# Mutating an antibody Fv against a Virgibacillus DUF5082 domain-containing protein

Target sequence: MELNLHKLNSELLELQRLIGIANLRLEEKNEELRRLNSALSQLQLNKSDFNRTKSICIEPEFTTKTLHGNNATKIHNFRENELQVSFSAISDKDISDAENRIIVQINQIKQEIYVIESNISSMETQHTNVNRQKREVENQS

Starting Fv, numbered sequentially along each chain: VH: QVQLVQSGAEVKKPGASVKVSCKAFGYIFTNFEMHWVRQAPGQGLEWVGWIDDLTGNTRYAQKFQGRVTMTRDTSISTAYMELSRLRSDDTAVYYCARNSYNAYYAFDSWGQGTMVTVSS VL: DIQMTQSPSSVSASVGDRVTIACQASQYISKSLNWYQQRPGKAPQLLIYKASNLQSGVPSRFSGSGSGTDFTLTINSLQPEDFATYYCQQSHLLPVTFGGGTKLEIK

This is the structural model for those sequences.
Amino acid sequence: MELNLHKLNSELLELQRLIGIANLRLEEKNEELRRLNSALSQLQLNKSDFNRTKSICIEPEFTTKTLHGNNATKIHNFRENELQVSFSAISDKDISDAENRIIVQINQIKQEIYVIESNISSMETQHTNVNRQKREVENQS
Amino acid sequence: QVQLVQSGAEVKKPGASVKVSCKAFGYIFTNFEMHWVRQAPGQGLEWVGWIDDLTGNTRYAQKFQGRVTMTRDTSISTAYMELSRLRSDDTAVYYCARNSYNAYYAFDSWGQGTMVTVSS
Amino acid sequence: DIQMTQSPSSVSASVGDRVTIACQASQYISKSLNWYQQRPGKAPQLLIYKASNLQSGVPSRFSGSGSGTDFTLTINSLQPEDFATYYCQQSHLLPVTFGGGTKLEIK
Repeated sequence: MELNLHKLNSELLELQRLIGIANLRLEEKNEELRRLNSALSQLQLNKSDFNRTKSICIEPEFTTKTLHGNNATKIHNFRENELQVSFSAISDKDISDAENRIIVQINQIKQEIYVIESNISSMETQHTNVNRQKREVENQS
Repeated sequence: QVQLVQSGAEVKKPGASVKVSCKAFGYIFTNFEMHWVRQAPGQGLEWVGWIDDLTGNTRYAQKFQGRVTMTRDTSISTAYMELSRLRSDDTAVYYCARNSYNAYYAFDSWGQGTMVTVSS
Repeated sequence: DIQMTQSPSSVSASVGDRVTIACQASQYISKSLNWYQQRPGKAPQLLIYKASNLQSGVPSRFSGSGSGTDFTLTINSLQPEDFATYYCQQSHLLPVTFGGGTKLEIK
């Protein structure tokens, strides 16, 4: 009798610990999904606003990632138009590649969320069942 | 400006089917999931299911499994919910609602609702 | 499924009053709790997401608090336009579920 209650209480504590870990992971994945969704939406809305000139001025992160060089500043007087065209073409490809990577990441995070949600649901059902078993044992004493 | 516009009210007999449409404006349709929520007259809100507008993947509440089908047409930014074998207790306003940027399963934009009346 | 119990079912208050609405989940839902306002004949509108985050465009007199199973919505300095029904909704697990609603009537 007392040993069975001890085992049931230990199982409840372990389930609570595992549910807590899973809830923290779920919160982390939901926040990551929020950031990815926001980034995707902003990237897609800004694509038509980023012509050759706007792309150079508006997205420093892509500019620093796609620009090929500090050396460009030394020879820019005559070739500024050529760099603008080349930069615009690189920026369009880099934006499209970033969009695709974000979409893939979003879908993967959604799958991870579904797995975590399923695990939490299963453990909550198990927790309910163990509590019921505990009450049955307590009522027998 | 985000807007969801639903098809008009429907009156159906028991045993029939209904298909409600929800056209999205002002955002990129495939970035979001579309949820369907119903409200019986004078009652609270009940979740029916959702569709991922990009992939077409769906999940339905257990009580509707086997009677509801959710689809979408990405070329016209429109989601659909079809409910078959209608019963009088399916009488409700059916809403489409968009998942939020900021929190998964929070609904930050709703359609105007479609009244579905099931009567003999 | 996670049951959401909302109280009170209705409340009458005067303009300028402070109103508190409670929502209780049948299991732990962390901060995954949203609040909606529904005016008569209209669709619900999101007020608060993730227990305490104010949706864009919602007046600062609305606030939310809570974590775990017990949550509250507070309206400070009640205004005439706040006449509506309020719903809590858990966003922790599918199926998402709603509280039974609280009808707020302005005296």

All structures and binding effects described here were predicted, and none was measured.

## Heavy-chain Y101V with light-chain Q27H and Y28L

Introducing these mutations was predicted to weaken binding greatly. In the parent sequence, heavy-chain Tyr101 lay against target Asn37, while light-chain Gln27 and Tyr28 met target Glu124 and Asn23, respectively. Removing two aromatic rings may have cost contact surface, but the candidate could not be placed reliably on the target, and it was dropped.

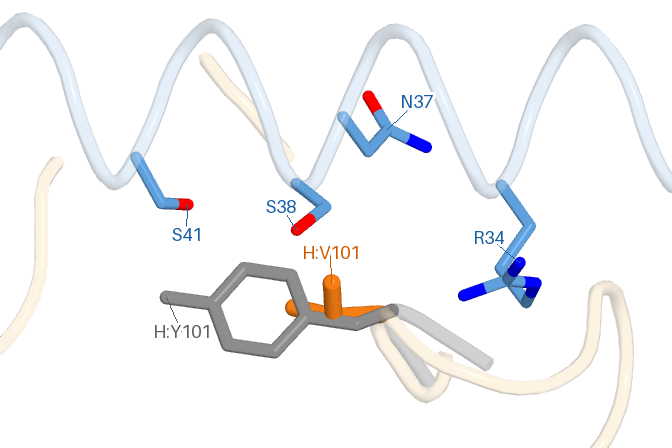
Heavy-chain Y101V is shown with the old side chain in gray, the new in orange, and target Arg34, Asn37 and Ser41 in blue. The close-ups each come from a single predicted structure, whose polar contacts are dashed; the text follows the consensus of the predictions, so the two can differ.

## Heavy-chain Y101W and Y104A with light-chain L93Y

With these changes made, binding was expected to be far poorer. Heavy-chain Tyr104 had covered target Leu33 and Ile113, a hydrophobic patch that alanine would struggle to reach. The other mutations added bulk beside target Asn37 and where light-chain Leu93 had met target Glu117 and Ile120. No dependable structure distinguished lost contact from crowding.

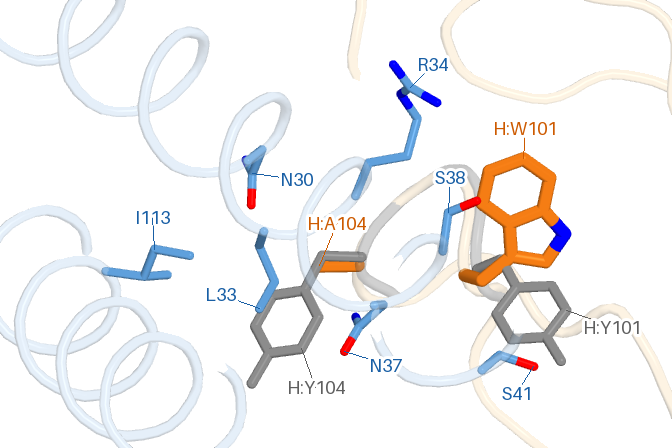
Heavy-chain Y101W and Y104A are overlaid on the parent pose near target Leu33, Asn37 and Ile113.

## Heavy-chain Y104V with light-chain L93K

Checked in silico, this pair looked like a major downgrade, and its binding mode was uncertain. Valine is hydrophobic but probably too short to replace the ring on target Leu33 and Ile113. Lysine could in principle pair with target Glu117, but it also brought a charge toward target Ile120.

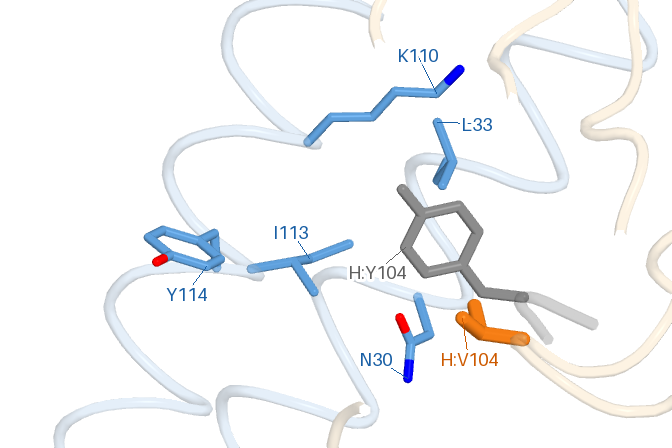
Heavy-chain Y104V appears with target Leu33, Lys110, Ile113 and Tyr114.

## Heavy-chain I28L, N31F and Y101F

Modelled binding fell sharply when these mutations were introduced. Heavy-chain Ile28 had rested on target Gln44, and heavy-chain Asn31 had hydrogen-bonded to it. Phenylalanine cannot make that bond, a plausible cause that remained unconfirmed without a reliable pose. The starting Fv remained the parent sequence.

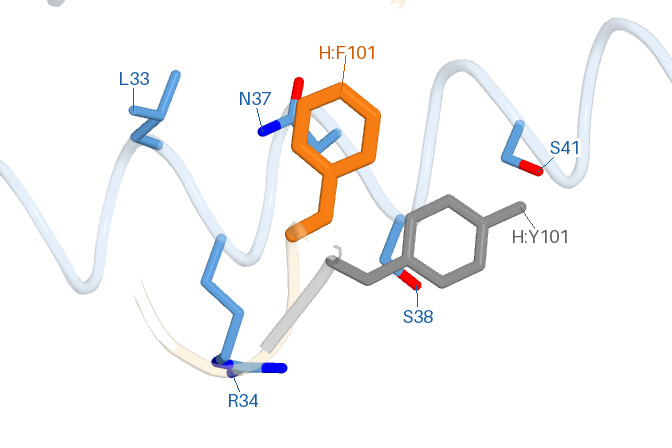
Heavy-chain Y101F is superimposed on the parent pose beside target Arg34, Asn37 and Ser41.

## Heavy-chain L54R, Y101F and Y104F

Once these substitutions were made, binding was predicted to be better. Heavy-chain Leu54 had only grazed target Ile103 and Asn107, whereas arginine, with its long aliphatic stem, settled against Ile103. Heavy-chain Phe101 kept target Asn37 and added Ser41. Heavy-chain Phe104 kept target Leu33 and Ile113 while also reaching Lys110 and Tyr114.

Shedding the hydroxyls may have let both rings sit closer, although the gain could not be assigned to any one mutation. This candidate became the parent sequence.

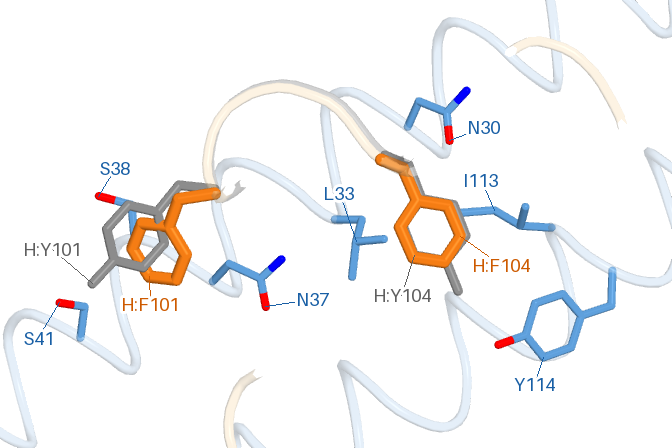
Heavy-chain Y104F and Y101F are shown among target Leu33, Asn37, Ser41, Ile113 and Tyr114.

## Heavy-chain D52Y, F101Y and F104D

In silico, this set looked like a large step backward, with no trustworthy pose. D52Y removed the acid that had formed a salt bridge with target Lys110, and F104D exchanged the ring on the hydrophobic patch for a small, charged group. Either seemed more disruptive than restoring tyrosine beside target Asn37.

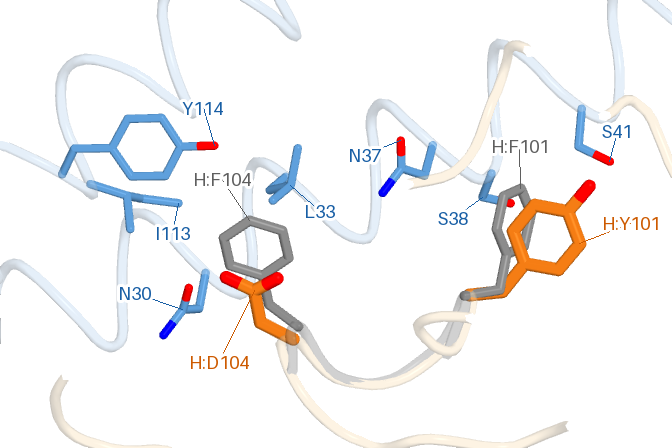
Heavy-chain F104D and F101Y are laid onto the parent pose near target Leu33, Asn37 and Ile113.

## Heavy-chain F101L and F104Y

Introducing this pair was predicted to improve binding. Heavy-chain Leu101 held target Asn37 but gave up Ser41, and the restored heavy-chain Tyr104 drew back to target Leu33 and Ile113. Elsewhere, heavy-chain Arg59 replaced heavy-chain Trp50 against target Tyr114.

These contacts did not readily explain the gain. The candidate became the parent sequence, carrying heavy-chain L54R and Y101L relative to the start.

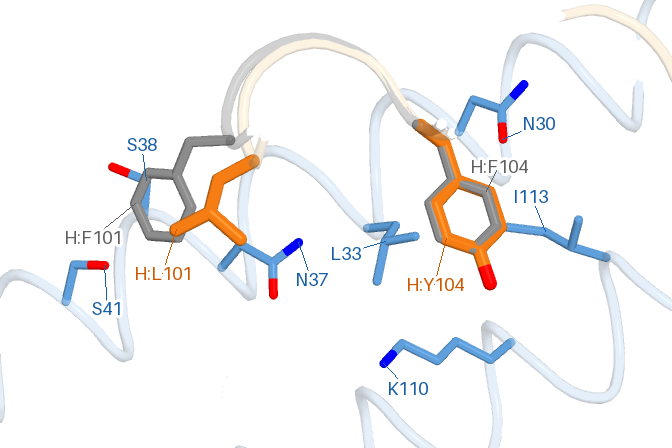
Heavy-chain F104Y and F101L appear with target Leu33, Asn37, Ser41 and Ile113.

## Heavy-chain D53L and N102E

With both mutations made, binding was expected to be comparable. Heavy-chain position 53 had no persistent target contact as either aspartate or leucine. Heavy-chain Glu102, like the asparagine before it, merely brushed target Arg34, so the opposite charges yielded no salt bridge. The parent sequence was kept.

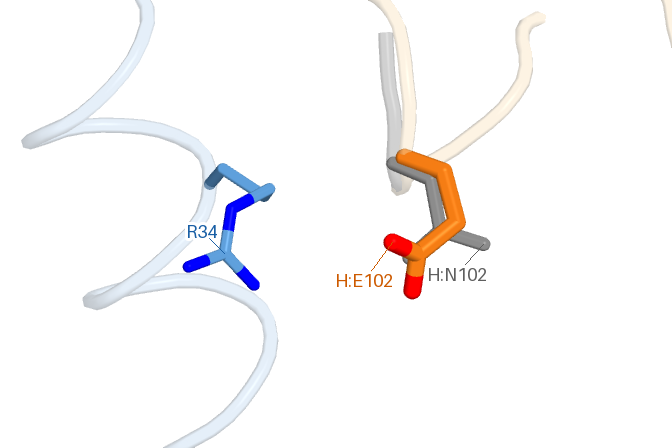
Heavy-chain N102E is shown beside target Arg34.

## Heavy-chain I28T and Y104P

A computational check marked this pair as a severe downgrade and left its placement unresolved. Threonine offered target Gln44 less nonpolar surface than isoleucine had. Proline removed the ring from target Leu33 and Ile113, and its constrained backbone may also have distorted the CDR-H3 loop.

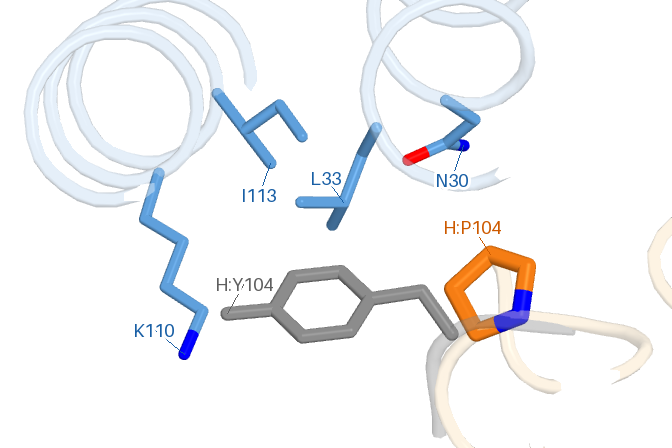
Heavy-chain Y104P is overlaid on the parent pose near target Leu33, Lys110 and Ile113.

## Heavy-chain I28T and N102E with light-chain H92R

When these mutations were introduced, predicted binding weakened greatly. Light-chain His92 had hydrogen-bonded to target Asn23. Arginine bonded to both its side chain and backbone, leaned on target Asn23 and Leu26, and formed a salt bridge with target Glu27.

However, light-chain Ser30 lost its packing against that glutamate, heavy-chain Thr28 scarcely reached target Gln44, and heavy-chain Glu102 still only skimmed target Arg34. The losses may have outweighed the new bonds, a reminder to look beyond the best-connected side chain.

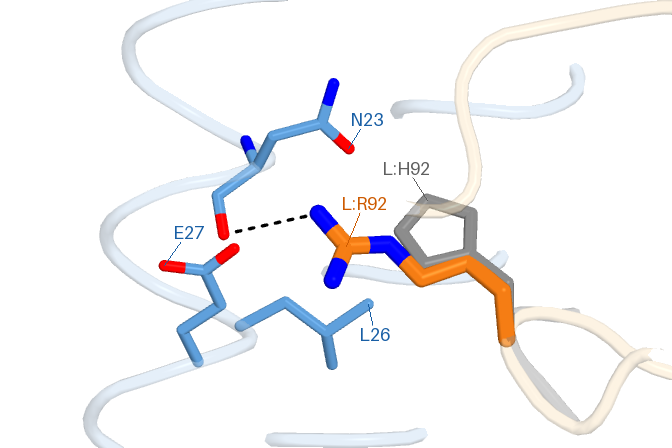
Light-chain H92R appears with target Asn23, Leu26 and Glu27.

## Heavy-chain N31T with light-chain Y28Q and S30F

With this trio in place, binding was expected to be much poorer. Heavy-chain Asn31 and light-chain Ser30 had hydrogen-bonded to target Gln44 and Glu27, respectively, and light-chain Tyr28 had covered target Asn23. No convincing complex emerged, but threonine has less reach than asparagine, and phenylalanine lacks the hydroxyl of serine, so both bonds were at risk.

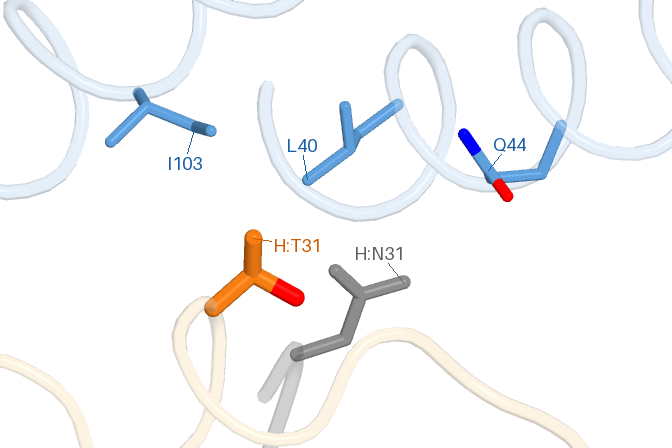
Heavy-chain N31T is shown near target Leu40, Gln44 and Ile103.

## Heavy-chain Y104E with light-chain S30N

Evaluated in silico, this candidate looked far worse than the parent sequence. Heavy-chain Glu104 lost target Ile113 and hardly met Leu33, consistent with a carboxylate being ill suited to a hydrophobic surface. Light-chain Asn30 preserved the hydrogen bond to target Glu27 but not the close packing of serine, so it may have contributed too.

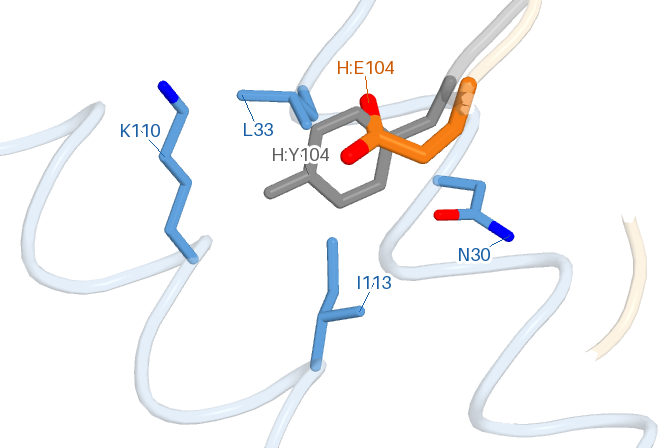
Heavy-chain Y104E appears beside target Leu33, Lys110 and Ile113.

## Heavy-chain R59E and L101R with light-chain Y28H

Introducing these changes lowered computed binding steeply. They reversed the charge against target Tyr114, placed a long cation at target Asn37, and shrank the ring on target Asn23. With no reliable pose, the cause stayed open.

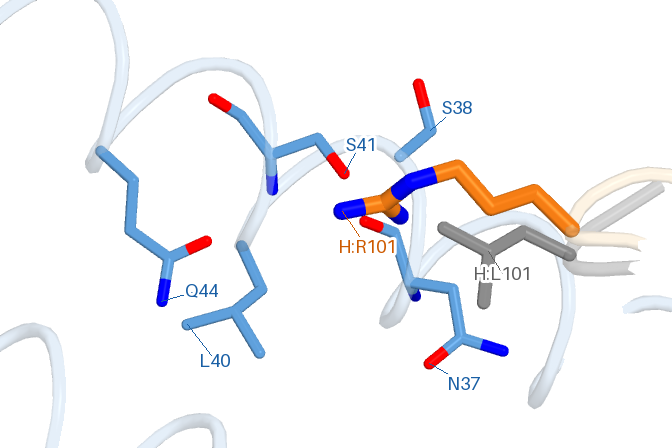
Heavy-chain L101R is superimposed on the parent pose near target Asn37, Ser41 and Gln44.

## Heavy-chain Y104D with light-chain Y28V

With this pair made, binding was predicted to be far poorer, and the pose was again uncertain. Aspartate probably left target Leu33 and Ile113 uncovered, while valine offered target Asn23 less surface than tyrosine had. Neither mutation was kept.

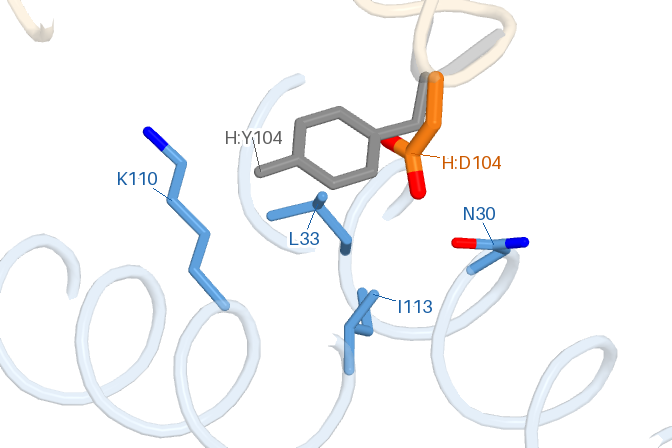
Heavy-chain Y104D is laid onto the parent pose beside target Asn30, Leu33 and Ile113.

## The final sequence and the target's preferences

The best candidate carried heavy-chain L54R and Y101L. It had a confidently modelled interface and was predicted to bind far better than the start.

Final Fv: VH: QVQLVQSGAEVKKPGASVKVSCKAFGYIFTNFEMHWVRQAPGQGLEWVGWIDDRTGNTRYAQKFQGRVTMTRDTSISTAYMELSRLRSDDTAVYYCARNSLNAYYAFDSWGQGTMVTVSS VL: DIQMTQSPSSVSASVGDRVTIACQASQYISKSLNWYQQRPGKAPQLLIYKASNLQSGVPSRFSGSGSGTDFTLTINSLQPEDFATYYCQQSHLLPVTFGGGTKLEIK

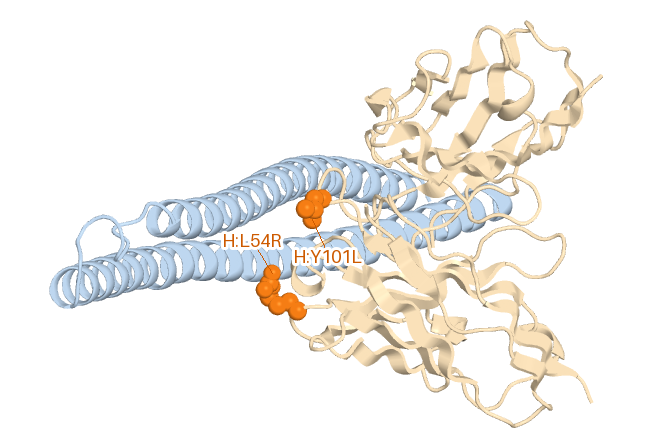
The whole complex shows the target in pale blue, the Fv in pale orange, and heavy-chain L54R and Y101L as orange spheres.

On this helical surface, the predictions favored tyrosine or phenylalanine at heavy-chain position 104, over target Leu33 and Ile113. They also favored the combination of heavy-chain Arg54 against target Ile103 and heavy-chain Leu101 against target Asn37.

Around these, the preferred design kept heavy-chain Glu33 and Asp52 paired with target Lys110, heavy-chain Ile28 and Asn31 on target Gln44, heavy-chain Arg59 on target Tyr114, and heavy-chain Tyr105 hydrogen-bonded to target Glu117. Light-chain Tyr28 and His92 engaged target Asn23, the small, polar light-chain Ser30 bonded to target Glu27, and light-chain Leu93 covered target Glu117 and Ile120.

The predictions argued against a nonaromatic residue at heavy-chain position 104, against replacing light-chain Tyr28, and against disturbing the partners of target Gln44. Every candidate that did so fared far worse, though always alongside other mutations, so these cautions were inferred from recurring patterns.